Client: Here are my target, the bacterial hydrogenase assembly protein HypC, and my antibody Fv. How do they sit together?

Target: MCLAIPSEIVEIRDQTATIDLAGVRREVSLLLLPEEASVGDYVLVHAGFAIQKIDKEAAEETLLLLEEIAAKENA

Starting design: VH: QVQLVQSGAEVKKPGASVKVSCKAFGYTSLSAAIHWVRQAPGQGLEWVGWILLVIGETNYAQKFQGRVTMTRDTSISTAYMELSRLRSDDTAVYYCARRPKGSSSSYHLAYWGQGTMVTVSS VL: DIQMTQSPSSVSASVGDRVTIACRASQSVSSFLNWYQQRPGKAPQLLIYAASRLASGVPSRFSGSGSGTDFTLTINSLQPEDFATYYCQQDYSETSTFGGGTKLEIK

The two are predicted to dock like this:
Amino acid sequence: MCLAIPSEIVEIRDQTATIDLAGVRREVSLLLLPEEASVGDYVLVHAGFAIQKIDKEAAEETLLLLEEIAAKENA
Amino acid sequence: QVQLVQSGAEVKKPGASVKVSCKAFGYTSLSAAIHWVRQAPGQGLEWVGWILLVIGETNYAQKFQGRVTMTRDTSISTAYMELSRLRSDDTAVYYCARRPKGSSSSYHLAYWGQGTMVTVSS
Amino acid sequence: DIQMTQSPSSVSASVGDRVTIACRASQSVSSFLNWYQQRPGKAPQLLIYAASRLASGVPSRFSGSGSGTDFTLTINSLQPEDFATYYCQQDYSETSTFGGGTKLEIK
């Protein structure tokens, strides 16, 4: 199962976004996103494409859960 | 406040390996990368690479590809950098650094370890 | 990799002077440019992030400007504690790079 990490859009240029992927910067394509994107939106990313917008609360909850899982897995 | 505390100085012979640790103290987010930056005596800062804490993904400067390995153990809040096949020009202070919690618009390195001197002597 | 070029490599100045330090990127880094101060024997300390935003606790005599490829760090009314080496760093790409540094010396 691919791990989908919620990512915040920090910059948009044409059909490309720069995102914050849990602490690193990455460029992704907006071509497959079915709705308009804005800086500050959260998206799920697959294979270099933003595929879905998600709300901020859901993204934050998911990131907190991933942090908890990561902290436990390396014991 | 976050403190990054690094392992102590190392003296190595050419051809050996060194592993430097960087332990975080205080409240931190795993939504960050740990960056490793080195500085040879009298020289500038050189980016070595990063490790993304949540999933362990790494990215290394091309110069270090094949010689550097970065790992982390999130259960003890510690990141590691191992450099193999050491040469005399690897003599440097090695720093770990990270962004502050909650910063998404910049990955500025607000927190730095004290540095670890690695000396490679023939 | 994005190359970062700082100029000058060193500058002599007196307390009270105004100093500017330039940083040029080989390609656009948007506003993703940081400045660090390093005193001898110490780890670097963040001064400016996102080209122009002051880090916590940094005196207002420091300012940053620029976007794209050309950036400037300005220090107004130099103080004795400002004599150090200054580095720019791009955090735009997945890799990162530092400028070569600018040593600021007391005249």

Consultant: All structures and binding outcomes here are computed estimates, untested by experiment. H: and L: mark the antibody's heavy and light chains, each numbered sequentially; unprefixed residues are the target's.

The heavy-chain loops gather around the target's A22–G23 turn and its flanking strands. H:R99 forms a salt bridge with D20, L:D91 with R25, and both H:E57 and L:E94 with R26. CDR-H1 and the heavy framework also reach the helix carrying E67 and N74.

Client: Can I order H:Y107->W without worrying about losing binding?

Consultant: Yes, binding is predicted to improve, making this the incumbent, the best design so far and the base for further mutations. Like tyrosine, this CDR-H3 tryptophan hydrogen-bonds to D20 and covers G23 through R25. It loses a bond to V24's backbone but reaches V10, so its larger ring probably buries more nonpolar surface.

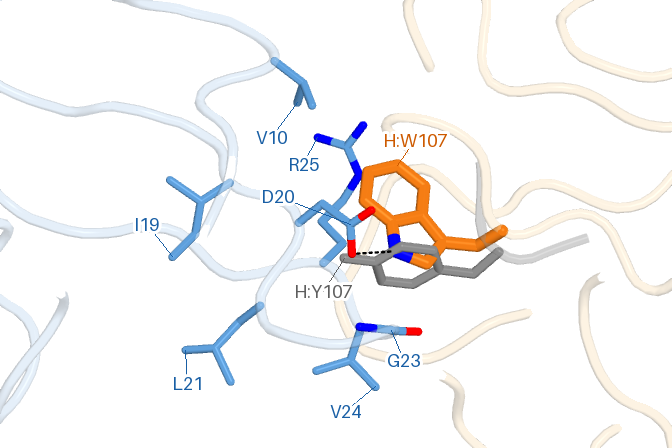
H:Y107->W near V10, D20 and R25, with the old side chain gray, the new orange and target residues blue. Only one of the repeated predictions is pictured each time, with dashes for its possible hydrogen bonds; only those that persist from model to model count as bonds in the text.

Client: Does binding get worse or better with H:A33->G, H:S103->D and H:S104->N?

Consultant: Much worse, by prediction. In CDR-H3, H:N104 loses serine's hydrogen bond to E8, while H:D103 finds no partner and may be repelled by nearby D20. In CDR-H1, the backbone bond to A22 merely shifts from H:A32 to H:G33.

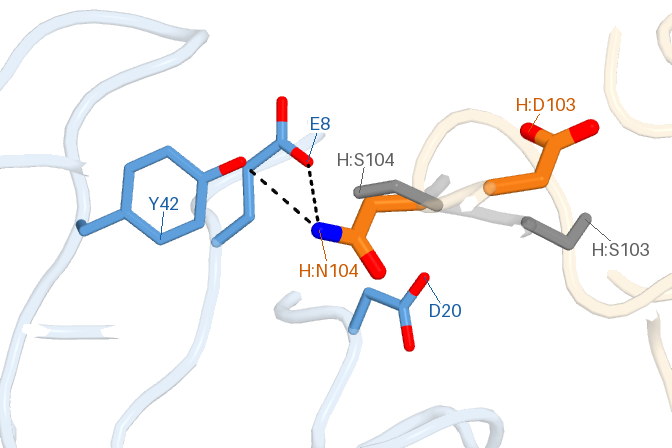
H:S104->N and H:S103->D with target E8, D20 and Y42.

Client: Give me a call on H:A33->V, H:E57->L, H:W107->F and H:L109->F: keep, cut, or indifferent?

Consultant: Cut; predicted binding worsens sharply. No reliable bound arrangement emerges, so the new contacts are unknown. Chemically, leucine cannot replace H:E57's salt bridge to R26, and phenylalanine's ring cannot hydrogen-bond to D20.

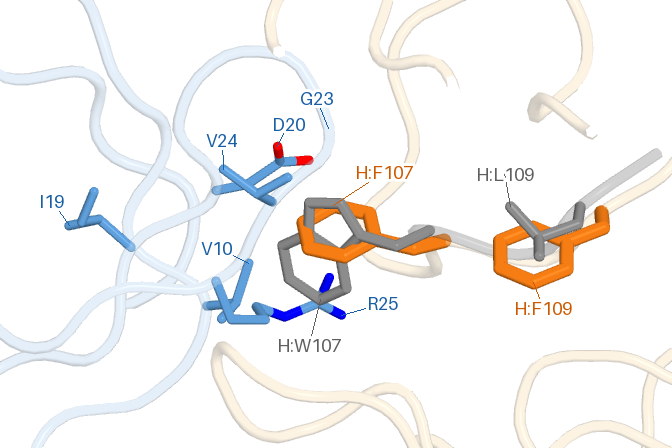
H:W107->F and H:L109->F with target V10, D20 and R25.

Client: Are H:L52->F, H:S103->Y, H:S104->K and H:W107->K tolerated without loss of affinity?

Consultant: No, a large loss is expected, and the antibody's placement becomes uncertain. Trading tryptophan's broad ring for a positive charge beside R25 is a plausible cause, but the other mutations could contribute.

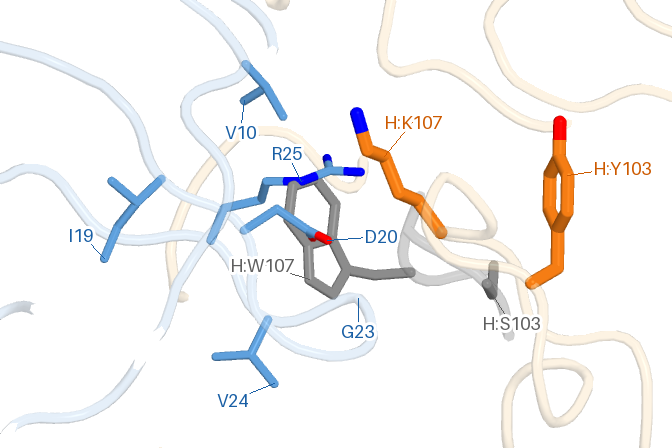
H:W107->K and H:S103->Y with target D20, V24 and R25.

Client: Is the design with H:S31->G, H:V54->I and H:R99->K an improvement or a regression over the incumbent?

Consultant: A predicted regression. H:K99 preserves the D20 salt bridge, H:I54 extends its packing from L66 to E67, and H:G31 takes over H:L30's backbone bond to E67. These contacts don't readily explain the decline.

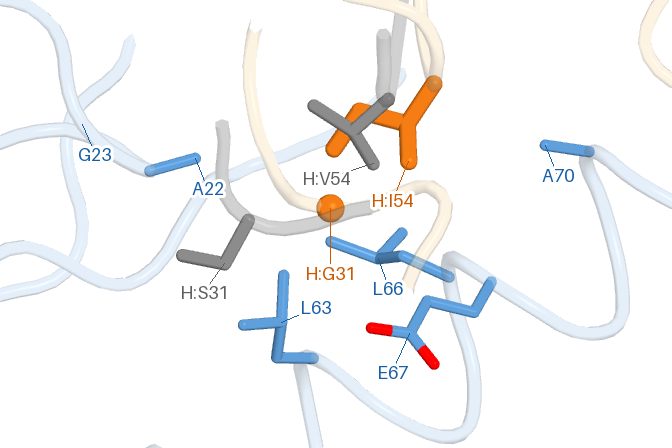
H:V54->I and H:S31->G with target A22, L66 and E67.

Client: Before I put H:L52->I on the order sheet, does it hurt binding?

Consultant: Yes, modeled binding suffers badly. This CDR-H2 residue still touches V24 but exchanges G23 for A22, and H:W107 loses its hydrogen bond to D20. With these neighbors, the altered branching may shift how the loops sit on the turn.

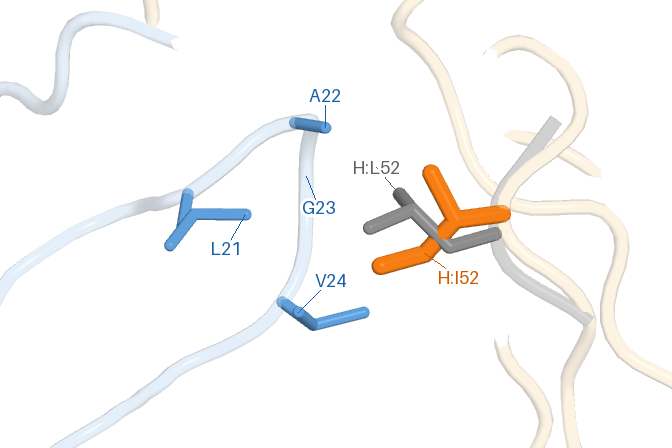
H:L52->I with target L21 through V24.

Client: Can I order H:L30->A, H:W50->F, L:F32->R and L:Y92->R without risking binding?

Consultant: No, binding is expected to drop steeply, and there is no trustworthy structure to inspect. The heavy mutations shrink side chains that rested on E67 and V24. The light ones add positive charges near R25, which may repel them.

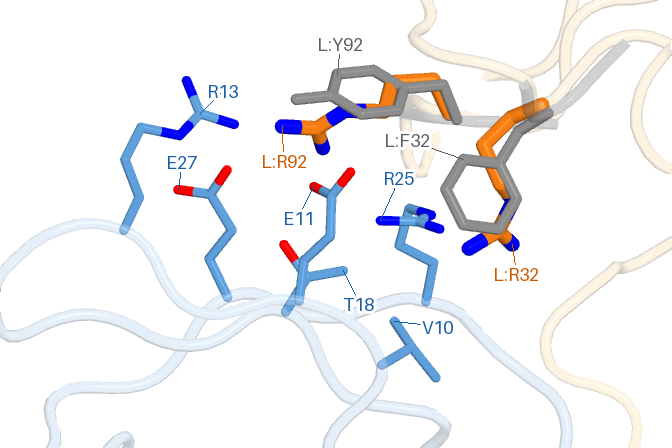
L:Y92->R and L:F32->R laid onto the earlier design's pose, with target V10, R13 and R25.

Client: Is binding worse or better with H:A32->P, H:A33->V, H:S104->E and H:W107->F?

Consultant: Far worse, the predictions say, with no convincing fit. Proline may distort the backbone that bonded to A22, glutamate brings a like charge toward E8, and phenylalanine lacks tryptophan's donor for D20. Their effects can't be separated.

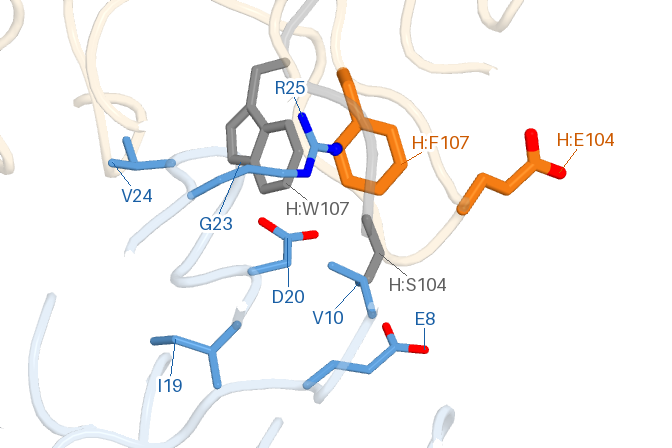
H:W107->F and H:S104->E with target E8, D20 and R25.

Client: Your call on H:S31->N, H:L52->I, L:S31->R and L:S93->T: keep, cut, or indifferent?

Consultant: Keep; predicted binding improves, and all four enter the incumbent. H:N31 settles against A22 and L63, where serine only grazed the target, and L:D91 forms a salt bridge to R25. H:I52 rests on A22, while the mutated light residues make little or no contact. Since H:L52->I alone fared badly, its effect seems to depend on its companions.

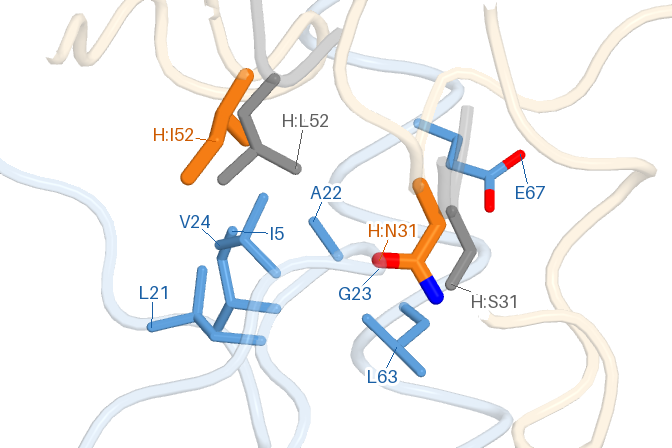
H:L52->I and H:S31->N with target A22, V24 and L63.

Client: Is affinity preserved with H:L30->I, H:V54->T, H:R99->S and H:W107->Y?

Consultant: No, computed affinity falls a long way. H:S99 gives up the D20 salt bridge and most contact with the turn, and polar H:T54 loses valine's packing against L66 and E67. New hydrogen bonds to the helix apparently cannot compensate.

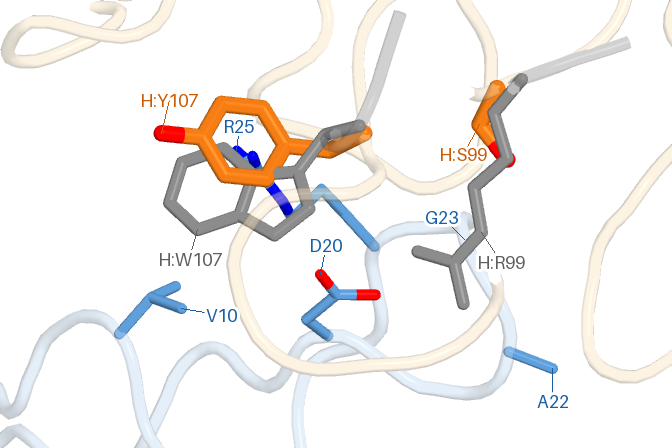
H:W107->Y and H:R99->S with target D20, G23 and R25.

Client: Are H:G56->D, H:R99->M and L:S96->I together an improvement or a regression?

Consultant: A predicted improvement, and the new incumbent. H:M99 loses the D20 salt bridge and only brushes the turn, while H:D56 and L:I96 make no lasting target contact. H:L30 regains its backbone bond to E67. The contacts explain little here, but that salt bridge appears dispensable.

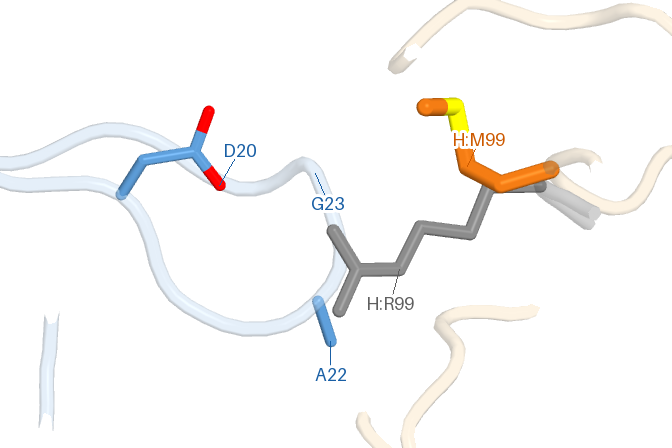
H:R99->M with target D20, A22 and G23.

Client: Before I order H:I52->L, H:W107->Y, L:Y92->S and L:T93->S, do they hurt binding?

Consultant: Yes, binding is expected to suffer. H:Y107 loses tryptophan's hold on D20, A22 and G23, and in CDR-L3, L:S92 loses tyrosine's hydrogen bonds to E11 and R13. H:L52 keeps the V24 contact, so the shorter reach of those other side chains is the likelier cause.

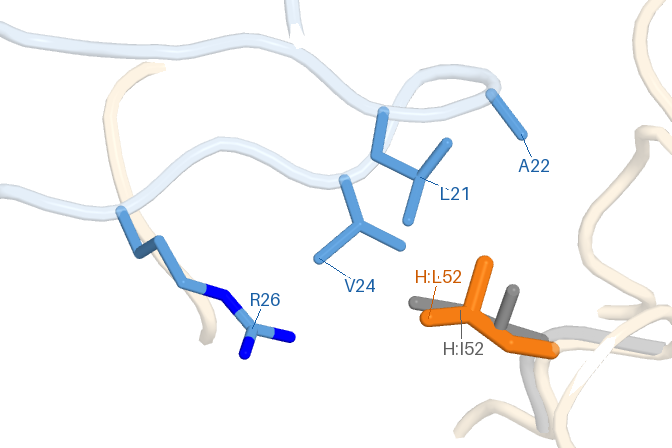
H:I52->L with target L21, V24 and R26.

Client: Can I order H:S105->G without losing binding?

Consultant: Yes, predicted binding holds about steady, though the incumbent keeps serine. Neither residue at this CDR-H3 position consistently touches the target in this setting, which probably explains the tolerance.

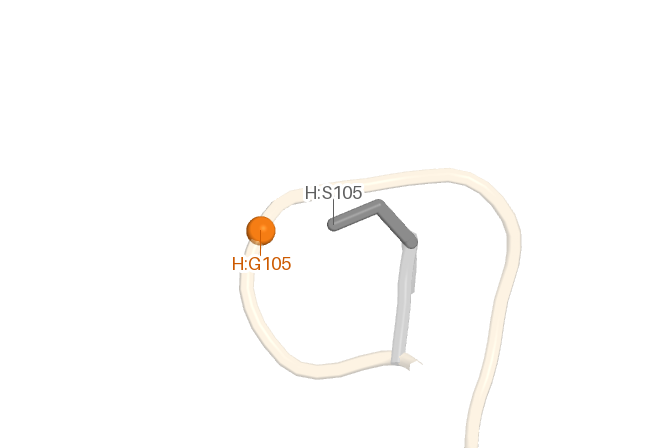
H:S105->G, with the old binder laid onto the new pose and no target residue close enough to draw.

Client: Does binding get worse or better with L:F32->D?

Consultant: Much worse, as modeled. The CDR-L1 phenylalanine lay against V10 and R25. Aspartate makes a salt bridge to R25, but L:D91 loses its own bridge and backbone bond there, and L:S30 lets go of E11. An extra charge seems a poor substitute for that nonpolar face.

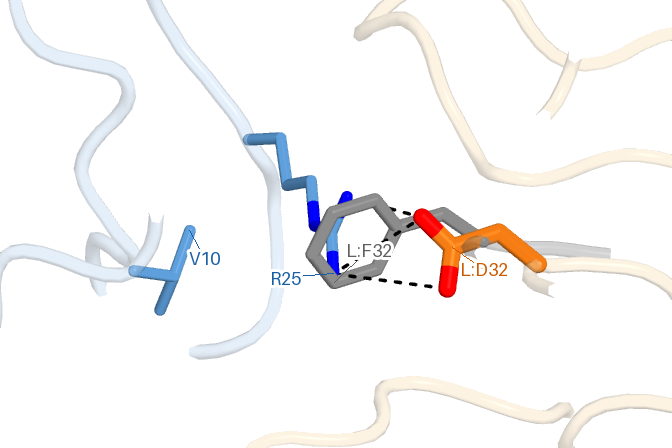
L:F32->D with target V10 and R25.

Client: Keep, cut, or indifferent on H:N31->Y, H:V54->I, H:I55->L and L:F32->Y?

Consultant: Cut; computed binding worsens. H:Y31 adds hydrogen bonds to the P6 and A22 backbones, H:L55 presses closer to I5 and L21, and H:I54 and L:Y32 keep their predecessors' contacts. H:L30 loses its backbone bond to E67, but otherwise the contacts leave the result unexplained.

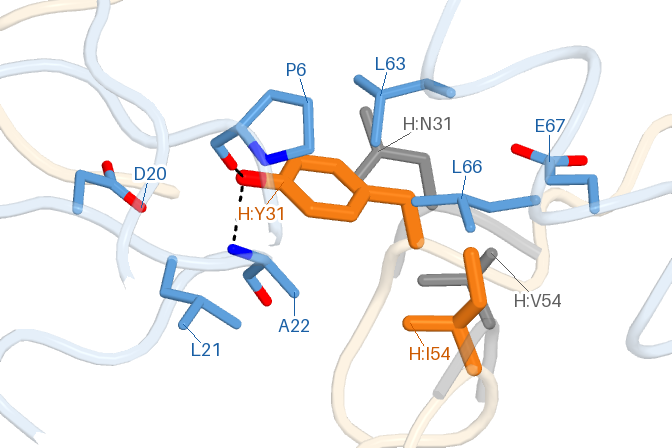
H:N31->Y and H:V54->I with target P6, A22, L63 and L66.

Client: Are H:W50->Y, H:I52->L and L:F32->Y tolerated without loss of affinity?

Consultant: No, predicted affinity drops heavily. Both CDR-H2 residues still meet V24, and H:Y50 adds a hydrogen bond to R26. However, L:Y32 slips off V10, and hydrogen bonds to E11, A22 and N74 disappear elsewhere, suggesting a poorer overall fit.

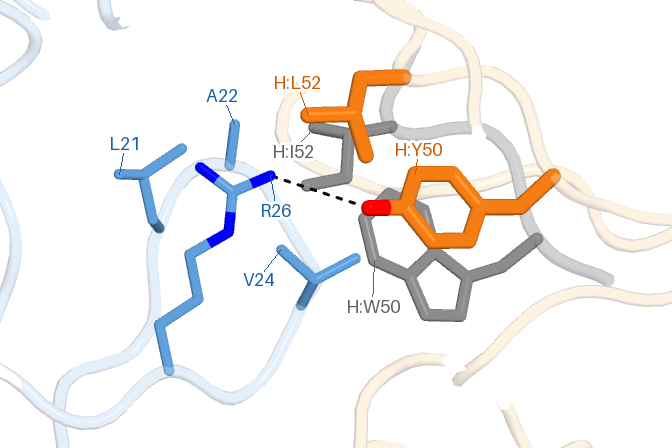
H:I52->L and H:W50->Y with target A22, V24 and R26.

Client: Is the design with H:M99->T, H:P100->A, H:S106->I and H:A110->G an improvement or a regression?

Consultant: An improvement, by prediction, so all four carry forward. Where methionine only skimmed the turn, H:T99 hydrogen-bonds to A22's backbone and sits against G23. H:K101 gains a salt bridge to E8, and H:W107 a backbone bond to R25. The other mutated residues scarcely meet the target, if at all, but removing proline and adding glycine may let CDR-H3 resettle.

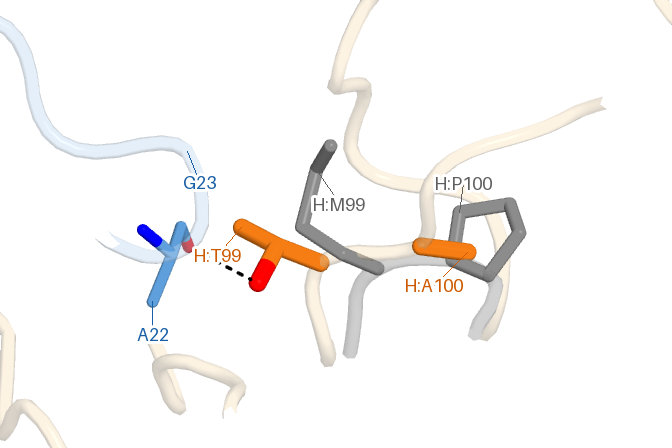
H:M99->T and H:P100->A with target A22 and G23.

Client: Which design is best overall?

Consultant: That latest one, which has a confidently modeled interface and is predicted to bind far better than the start.

Final design: VH: QVQLVQSGAEVKKPGASVKVSCKAFGYTSLNAAIHWVRQAPGQGLEWVGWIILVIDETNYAQKFQGRVTMTRDTSISTAYMELSRLRSDDTAVYYCARTAKGSSSIWHLGYWGQGTMVTVSS VL: DIQMTQSPSSVSASVGDRVTIACRASQSVSRFLNWYQQRPGKAPQLLIYAASRLASGVPSRFSGSGSGTDFTLTINSLQPEDFATYYCQQDYTETITFGGGTKLEIK

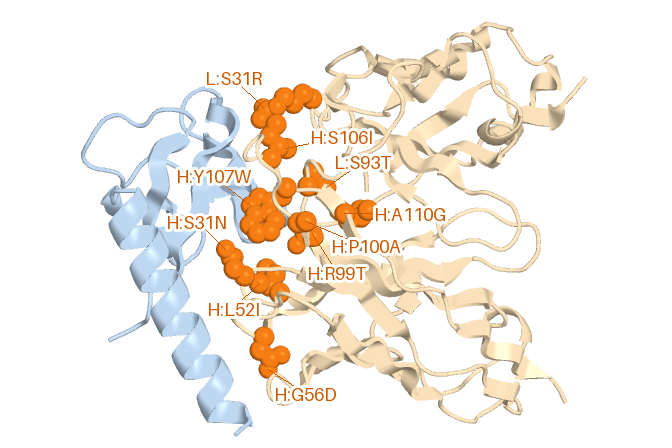
The final complex, with the target pale blue, the binder pale orange and side chains that differ from the start as orange spheres.

Client: So what does this target want from a binder?

Consultant: The predictions favor close packing around the A22–G23 turn, with aromatic residues alongside. Single mutations give the clearest support to H:W107, covering D20 and the turn, and L:F32, lying against V10 and R25.

The remaining preferences are inferred from contacts and combined mutations. Nonpolar H:W50 and H:I52 cover V24, H:L30 and H:V54 meet the helix, and small, polar H:T99 bonds to the turn's backbone. Around them, L:S30 and L:Y92 hydrogen-bond to E11, while complementary charges pair H:K101 with E8, L:D91 with R25 and H:E57 with R26.

The predictions argue against replacing L:F32 with an acid. Combinations that removed H:W107, shrank H:W50 or L:Y92, or placed acids near E8 and D20 also fared poorly. Avoid assuming that added contacts mean a better design, and judge each mutation in context, since H:L52->I was disfavored alone yet belongs to the design the predictions favor most.